Designing a nanobody against a Deinococcus PqqD family protein

The target, a PqqD family protein from Deinococcus: MWTADPDVLITDLQDELVLMHARSAQMYRLNDVARTIWQHLPASQETLLQALLTQYEVSPEQAGADLDRLLNELSRLEMVRRT

The starting nanobody: QVQLQESGGGSVQAGGSLRLSCVASGSLSSFSSVDWYRQAPGKQRELVAGILRSGSIRYGDFVKGRFTISRDNAKNTVYLQMDSLKPEDTAVYYCAALQSISGTISALYWGHGTQVTVSS

A model of the two together, with the target as the first chain:
């Protein structure tokens, strides 16, 4: 199960998702794929994978690899947690 | 630490022109893009123009050929030439820079903004 870190704040930009980690004040812009994943939280990794397969024309193997990389990067940036 | 400083804002009559400048503290080549955004009171911040490291350019739909973005890498400066200004263009204009962390996430840095006021 993946969840948003409670210290993450969302900043309004038209048509873009921008996140700020409250402790560091660093801002990050998420592209369309990362925004899709973020908007499905909280969710299992299987649920997130199905969201990608439903919305994008991508093989399950490529989507799985891309999702793993994205979740690991978000975790490293302290934007998400695995419970 | 990335620092961005905007200048060139001010007051102008409708139909007039202004040129905004954004000076970066580091090399522009370190950014995947440098963009101009604007925010009017009570509205969300919206894209005006952006220039990618490659030189590819994008504009917000409302621009309709009235604004031109350009850059001077030697001066670490991105410009926004604004022509045919309308009262609706009144806003604070912000410079923003993106540094790619991965294919899906970028670090985002903002300048402090410069006020543009267009009177009718």
């Amino acid at each position: 199960m993946w969840t948003a870190d409670p210290d993450v704040l969302i900043t309004d930009l038209q048509d873009e998702l921008v996140l700020m980690h409250a402790r560091s004040a660093q801002m990050y812009r998420l592209n369309d794929v990362a925004r899709t994943i973020w908007q499905h939280l909280p969710a299992s990794q299987e649920t997130l994978l199905q969201a990608l397969l439903t919305q994008y024309e991508v093989s399950p193997e490529q989507a799985g690899a891309d999702l793993d990389r994205l979740l690991n990067e978000l975790s490293r940036l302290e934007m998400v947690r695995r419970t | 630490q990335v620092q961005l400083q905007e200048s060139g804002g001010g007051s102008v009559q409708a139909g007039g022109s202004l040129r905004l400048s954004c000076v970066a503290s580091g090399s522009l080549s370190s950014f995947s893009s440098v963009d101009w955004y604007r925010q009017a009171p009570g509205k969300q911040r919206e894209l005006v123009a952006g220039i990618l490291r490659s030189g590819s350019i994008r504009y917000g739909d409302f621009v309709k050929g009235r604004f031109t973005i350009s850059r001077d890498n030697a001066k670490n400066t991105v410009y926004l030439q604004m022509d045919s200004l309308k009262p609706e263009d009144t806003a604070v204009y912000y410079c923003a820079a993106l540094q790619s962390i991965s294919g899906t996430i970028s670090a985002l840095y903002w300048g402090h903004g410069t006020q543009v006021t267009v009177s009718s």

The site spans target strands carrying Leu13, Glu16, Val18 and Gln26 to Leu30, the loop residue Asn31, and a helical face running from Asp66 to Leu77. The binder lays its CDR3 loop along target Met27 to Asn31, backbone to backbone, while its framework meets target Leu13. Numbering is sequential along each chain, not by an antibody scheme. Every structure here is computed, and every verdict on binding comes from a prediction, not a measurement. Each step edits the binder and is compared with the running best.

Step 1. Is the Leu108Asn variant predicted to be the better binder? Result: No, it is predicted to be far worse. Binder Leu108, in CDR3, packs against target Val18 and Met27 and pairs its backbone with Met27. With asparagine, no reliable complex emerges. A small polar amide is probably a poor partner for this greasy patch.

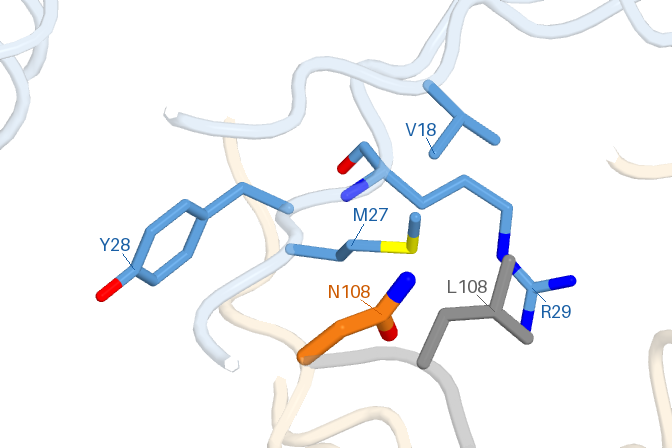
Leu108Asn beside target Val18, Met27, Tyr28 and Arg29, with the old side chain gray, the new one orange and the target's residues blue. Throughout, dashed lines are the polar contacts of just the one model drawn; a bond that most other predictions lack is treated as absent in the text.

Step 2. Does Gly103Tyr affect how the binder holds the target? Result: It doesn't appear to, as predicted binding is about the same. This CDR3 position hydrogen-bonds to target Asn31 through its backbone, which tyrosine does too. The ring adds no contact, and binder Arg45 loses a backbone bond to target Gln14. Glycine stays.

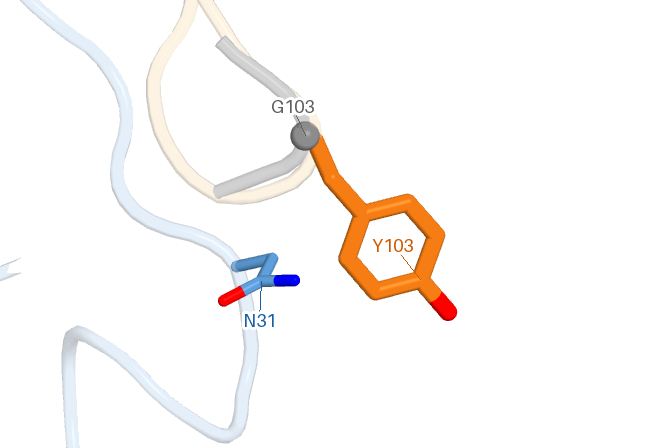
Gly103Tyr beside target Asn31.

Step 3. Up, down or flat: binding after Ile105Gly? Result: Far down, by prediction. Binder Ile105 lies between target Tyr28 and the helical Leu70, Leu74 and Leu77. The glycine variant cannot be placed with confidence. Removing the side chain likely empties a hydrophobic hollow and loosens CDR3.

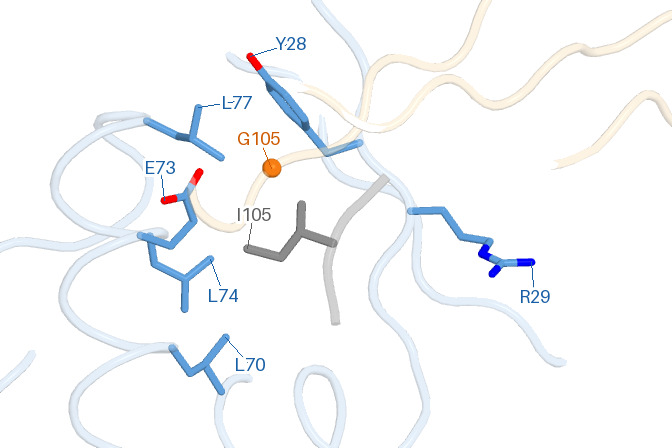
Ile105Gly, laid onto the earlier design's pose, with target Tyr28, Leu70, Leu74 and Leu77.

Step 4. Will Ile101Val/Thr104His/Ser106Gly/Leu108Val bind the target worse? Result: Yes, it is predicted to. In CDR3, Val101 still touches target Tyr28, Gly106 keeps the backbone bond to target Arg29, and His104 gains contacts with target Val33, Asp66 and Leu70. The shorter Val108 gains neighbors along the strand but loses target Val18. That loss may matter, though no edit can be blamed alone.

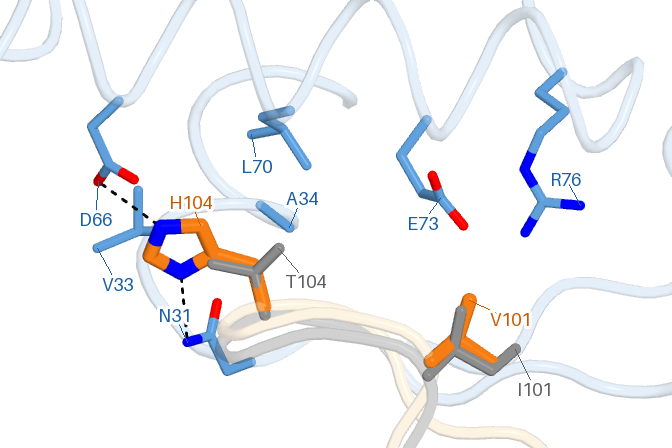
Thr104His and Ile101Val near target Asn31, Val33, Asp66 and Leu70.

Step 5. Is the Tyr109Trp variant expected to be the better binder? Result: Yes, predicted better. Binder Tyr109, late in CDR3, only grazes target Gln26, whereas tryptophan packs against it. Binder Ile101 also reaches target Leu77, and Ala107 meets target Tyr28. The broader ring plausibly covers the glutamine and helps seat the loop. This becomes the running best.

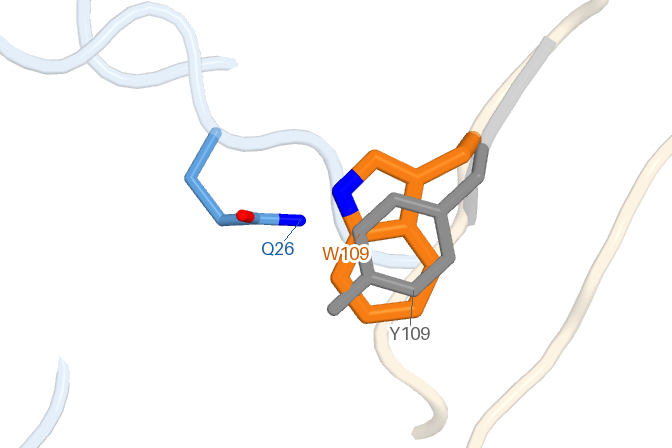
Tyr109Trp beside target Gln26.

Step 6. Does Trp109Asn change binding? Result: It seems to, as predicted binding weakens sharply. Asparagine hardly reaches target Gln26, giving up the packing that tryptophan supplies. Across the three residues tried here, the outcome follows size, suggesting that a broad surface counts for more than a polar match. Trp109 stays.

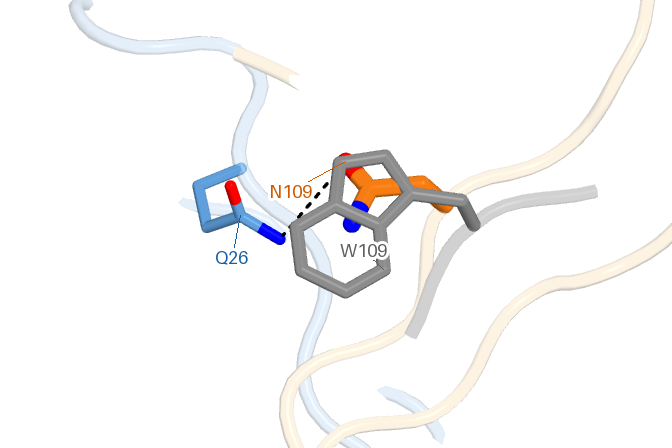
Trp109Asn beside target Gln26.

Step 7. After Leu108Met, is binding up, down or flat? Result: About flat in the prediction. Methionine keeps leucine's contacts with target Val18 and Met27 and adds a backbone bond to target Gln26. A flexible hydrophobic chain of similar size apparently serves as well, so the running best keeps leucine.

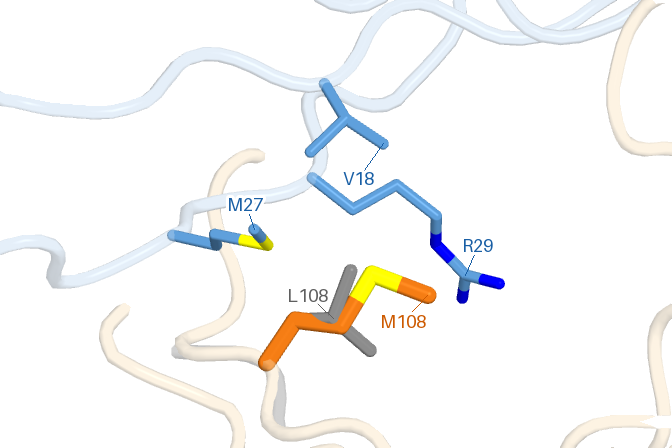
Leu108Met beside target Val18, Met27 and Arg29.

Step 8. Is the Leu98Pro variant going to bind worse? Result: Yes, far worse by prediction. Binder Leu98, at the base of CDR3, rests against target Arg29. With proline, the model finds no dependable binding arrangement. Proline restricts the backbone and lacks an amide hydrogen, so it may distort the loop as well as lose the packing.

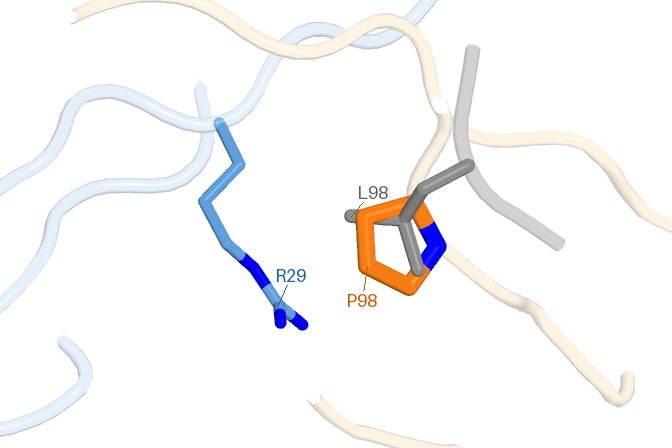
Leu98Pro beside target Arg29.

Step 9. Is the Ser33Glu variant predicted to be the better binder? Result: Yes, it is predicted to improve. Binder Ser33, in CDR1, has no lasting contact with the target. Glutamate forms a salt bridge with target Arg29, and its added reach and negative charge probably explain the gain. Glu33 joins Trp109 in the running best.

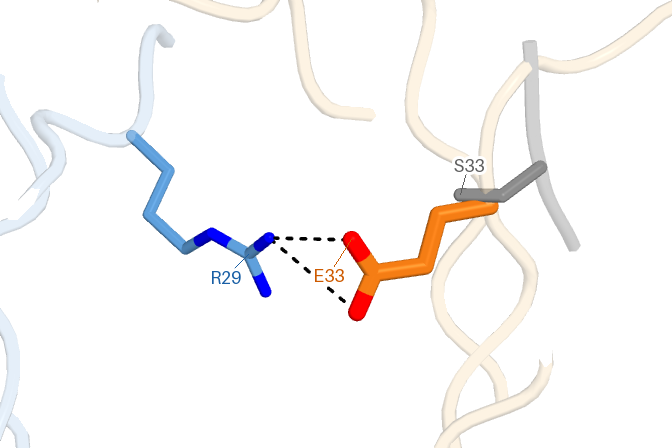
Ser33Glu beside target Arg29.

Step 10. Does Asp35Tyr/Ala107Phe/Leu108Val/Trp109His affect binding? Result: It seems to, with a steep predicted decline. In the running best, CDR1's Asp35 forms a salt bridge with target Arg29, while binder Ala107, Leu108 and Trp109 cover target Tyr28, Val18, Met27 and Gln26. The variant yields no trustworthy complex. Lost charge, crowding at 107 and smaller side chains at 108 and 109 are all possible causes.

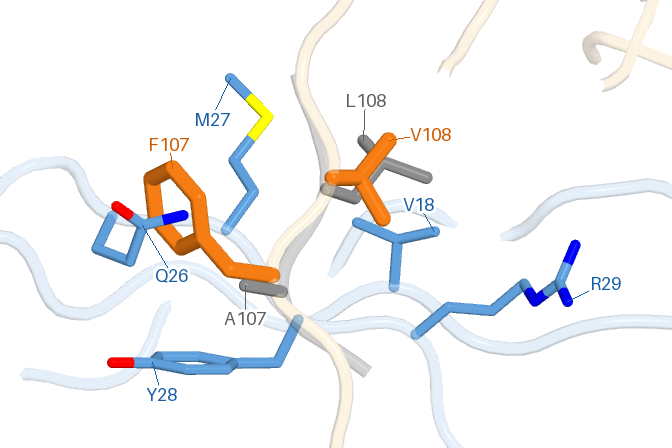
Leu108Val and Ala107Phe, laid onto the earlier design's pose, with target Val18, Gln26, Met27 and Tyr28.

Step 11. Up, down or flat: Gly103Tyr, now alongside Glu33 and Trp109? Result: Flat, with predicted binding about unchanged. The backbone bond to target Asn31 persists, and the ring again finds no partner. Tyrosine seems merely tolerated in this setting and is not kept.

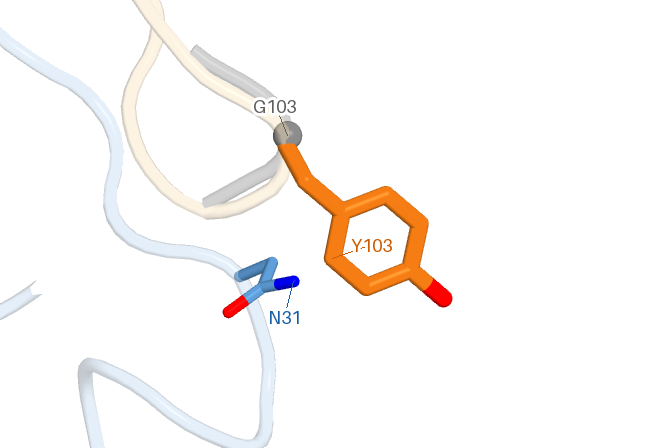
Gly103Tyr beside target Asn31.

Step 12. Will the Ser106Thr variant bind worse? Result: Yes, predicted worse. Both residues pair their backbone with target Arg29. Binder Ile105 gains contact with target Leu30, but binder Tyr37 loses its hydrogen bond to target Arg29, and Leu108 its backbone bond to target Gln26. Threonine's extra methyl may nudge this closely fitted stretch of CDR3 out of place.

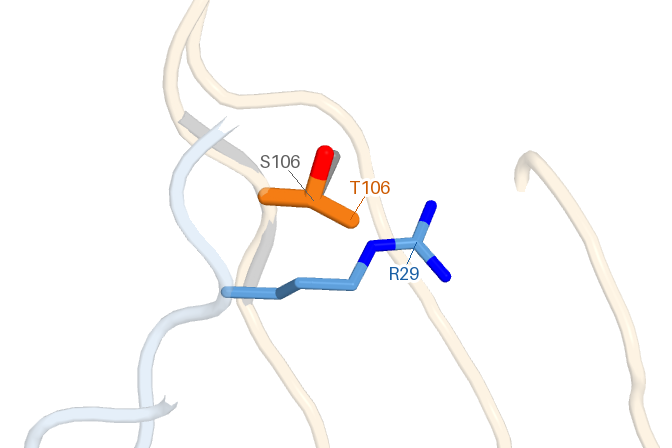
Ser106Thr beside target Arg29.

Step 13. Is Gly103Tyr/Thr104Met/Ile105Val/Ala107Met expected to make the better binder? Result: Yes, predicted better. Tyr103 now packs against and hydrogen-bonds to target Asp66. Met104 keeps threonine's hold on target Asn31 and extends to Asp66 and Leu70. Val105 gives up the helix contacts but keeps target Tyr28 and gains Leu30, while Met107 spans target Gln26 and Tyr28. The framework loses its contacts with target Gln14. Wider coverage by CDR3 may outweigh the losses, but the credit belongs to the group, which enters the running best.

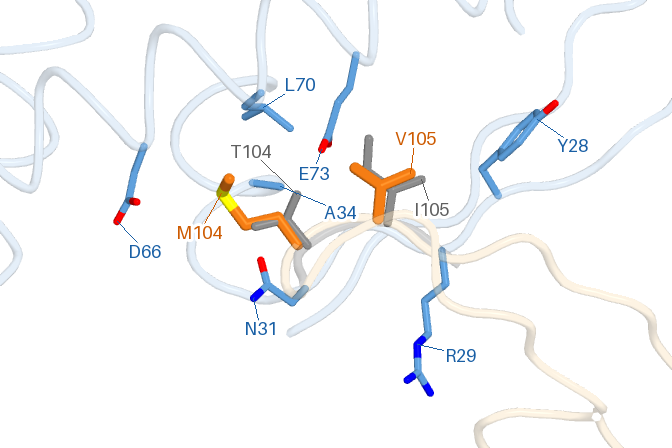
Ile105Val and Thr104Met among target Tyr28, Asn31, Asp66 and Leu70.

Step 14. Does Leu108Tyr alter binding? Result: It seems to, as predicted binding falls a long way. Tyrosine retains target Val18 and Met27, loses Tyr28, and adds Leu13 and a hydrogen bond to Arg29. However, binder Tyr37 loses its bond to target Glu16, Arg45 leaves target Leu13, and Tyr103 stops packing against target Asp66. The ring is probably too bulky, making its own contacts at the expense of others.

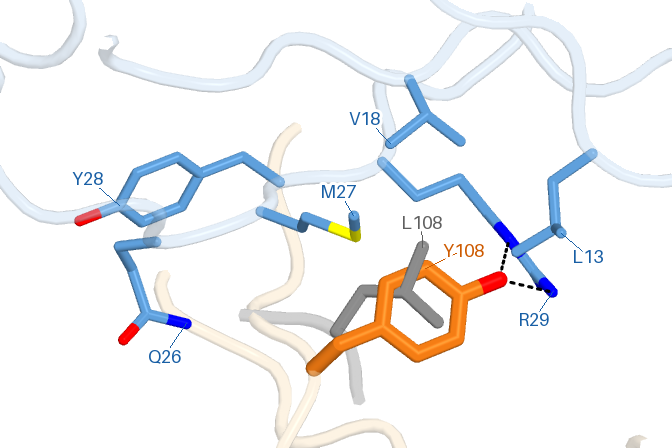
Leu108Tyr among target Leu13, Val18, Met27, Tyr28 and Arg29.

Step 15. Is binding up, down or flat after Leu98Asp? Result: Down, by prediction. Aspartate still packs against target Arg29 and adds a salt bridge, but binder Trp109 loses its packing on target Gln26. With binder Glu33 and Asp35 already serving that arginine, another acid may not repay the cost of burying it in place of leucine.

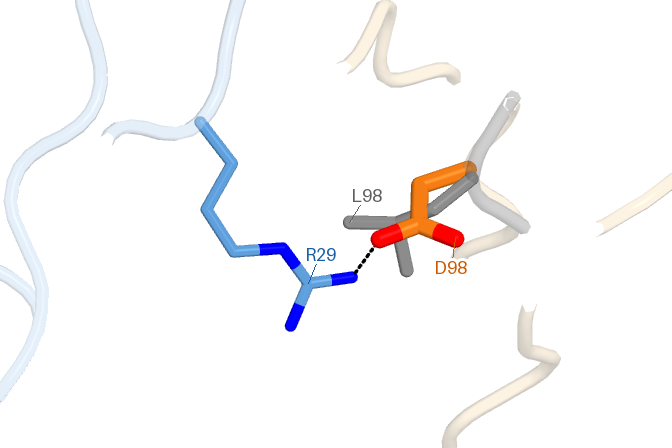
Leu98Asp beside target Arg29.

Step 16. Is the Ser102Gly variant going to bind worse? Result: Yes, it is expected to. Binder Ser102, in CDR3, hydrogen-bonds to target Glu73, which glycine scarcely touches. Binder Tyr103 also loses its hydrogen bond to target Asp66, despite some new packing nearby. The serine likely steadies the loop against the helix.

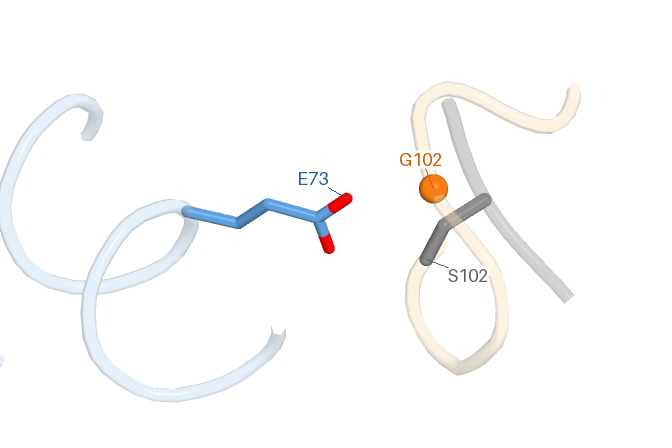
Ser102Gly beside target Glu73.

Step 17. Is Glu33Ile/Ser102Asn/Ser106Gly/Leu108Lys predicted to be the better binder? Result: No, predicted far worse. Ile33 drops the salt bridge to target Arg29, and binder Asp35 loses its own. Asn102 exchanges the bond to target Glu73 for contact with Arg69, while Gly106 preserves the backbone pairing. Lys108 gains a salt bridge to target Glu16 but abandons Val18 and Tyr28. Several of these losses could contribute, and they cannot be separated.

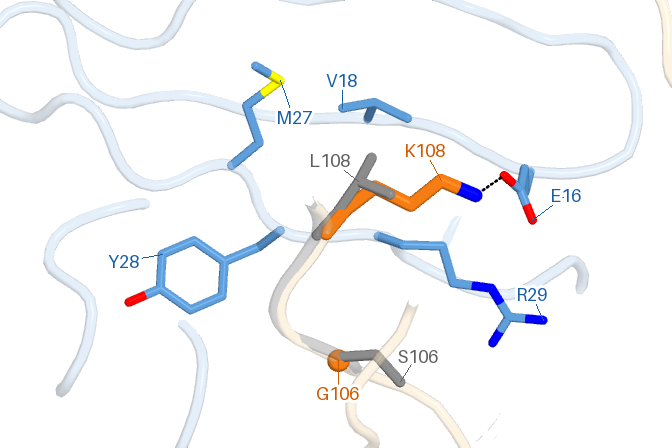
Leu108Lys and Ser106Gly near target Glu16, Val18, Met27 and Arg29.

The overall best is the design from step 13, predicted to bind far better than the start, with a confidently modelled interface. It carries Ser33Glu/Gly103Tyr/Thr104Met/Ile105Val/Ala107Met/Tyr109Trp.

Its sequence: QVQLQESGGGSVQAGGSLRLSCVASGSLSSFSEVDWYRQAPGKQRELVAGILRSGSIRYGDFVKGRFTISRDNAKNTVYLQMDSLKPEDTAVYYCAALQSISYMVSMLWWGHGTQVTVSS

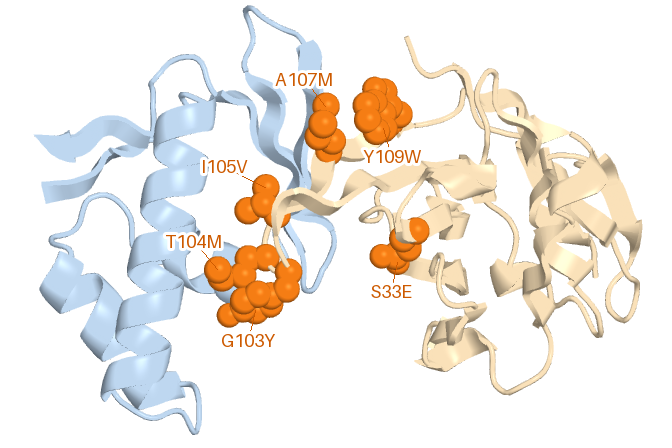
The whole final complex, with the target pale blue, the binder pale orange and the side chains that differ from the start as orange spheres.

What, then, does this target want? The predictions favor a CDR3 whose backbone pairs with target Met27, Arg29 and Asn31 through binder positions 108, 106 and 104. Position 108 needs a medium hydrophobic side chain, leucine or methionine, against target Val18 and Met27. Position 105 needs a hydrophobic side chain against target Tyr28, and position 109 does best with tryptophan over target Gln26. Around target Arg29, the favored arrangement is acids at binder 33 and 35, leucine at 98 and serine at 106. Toward the helix, binder Ser102 bonds to target Glu73, and Tyr103 and Met104 reach target Asp66, though those two are favored only as a set with Val105 and Met107.

The predictions argue against asparagine or tyrosine at 108, asparagine at 109, glycine at 102 or 105, threonine at 106, and proline or aspartate at 98. They also warn against valuing a new hydrogen bond or salt bridge without checking which existing contacts it displaces.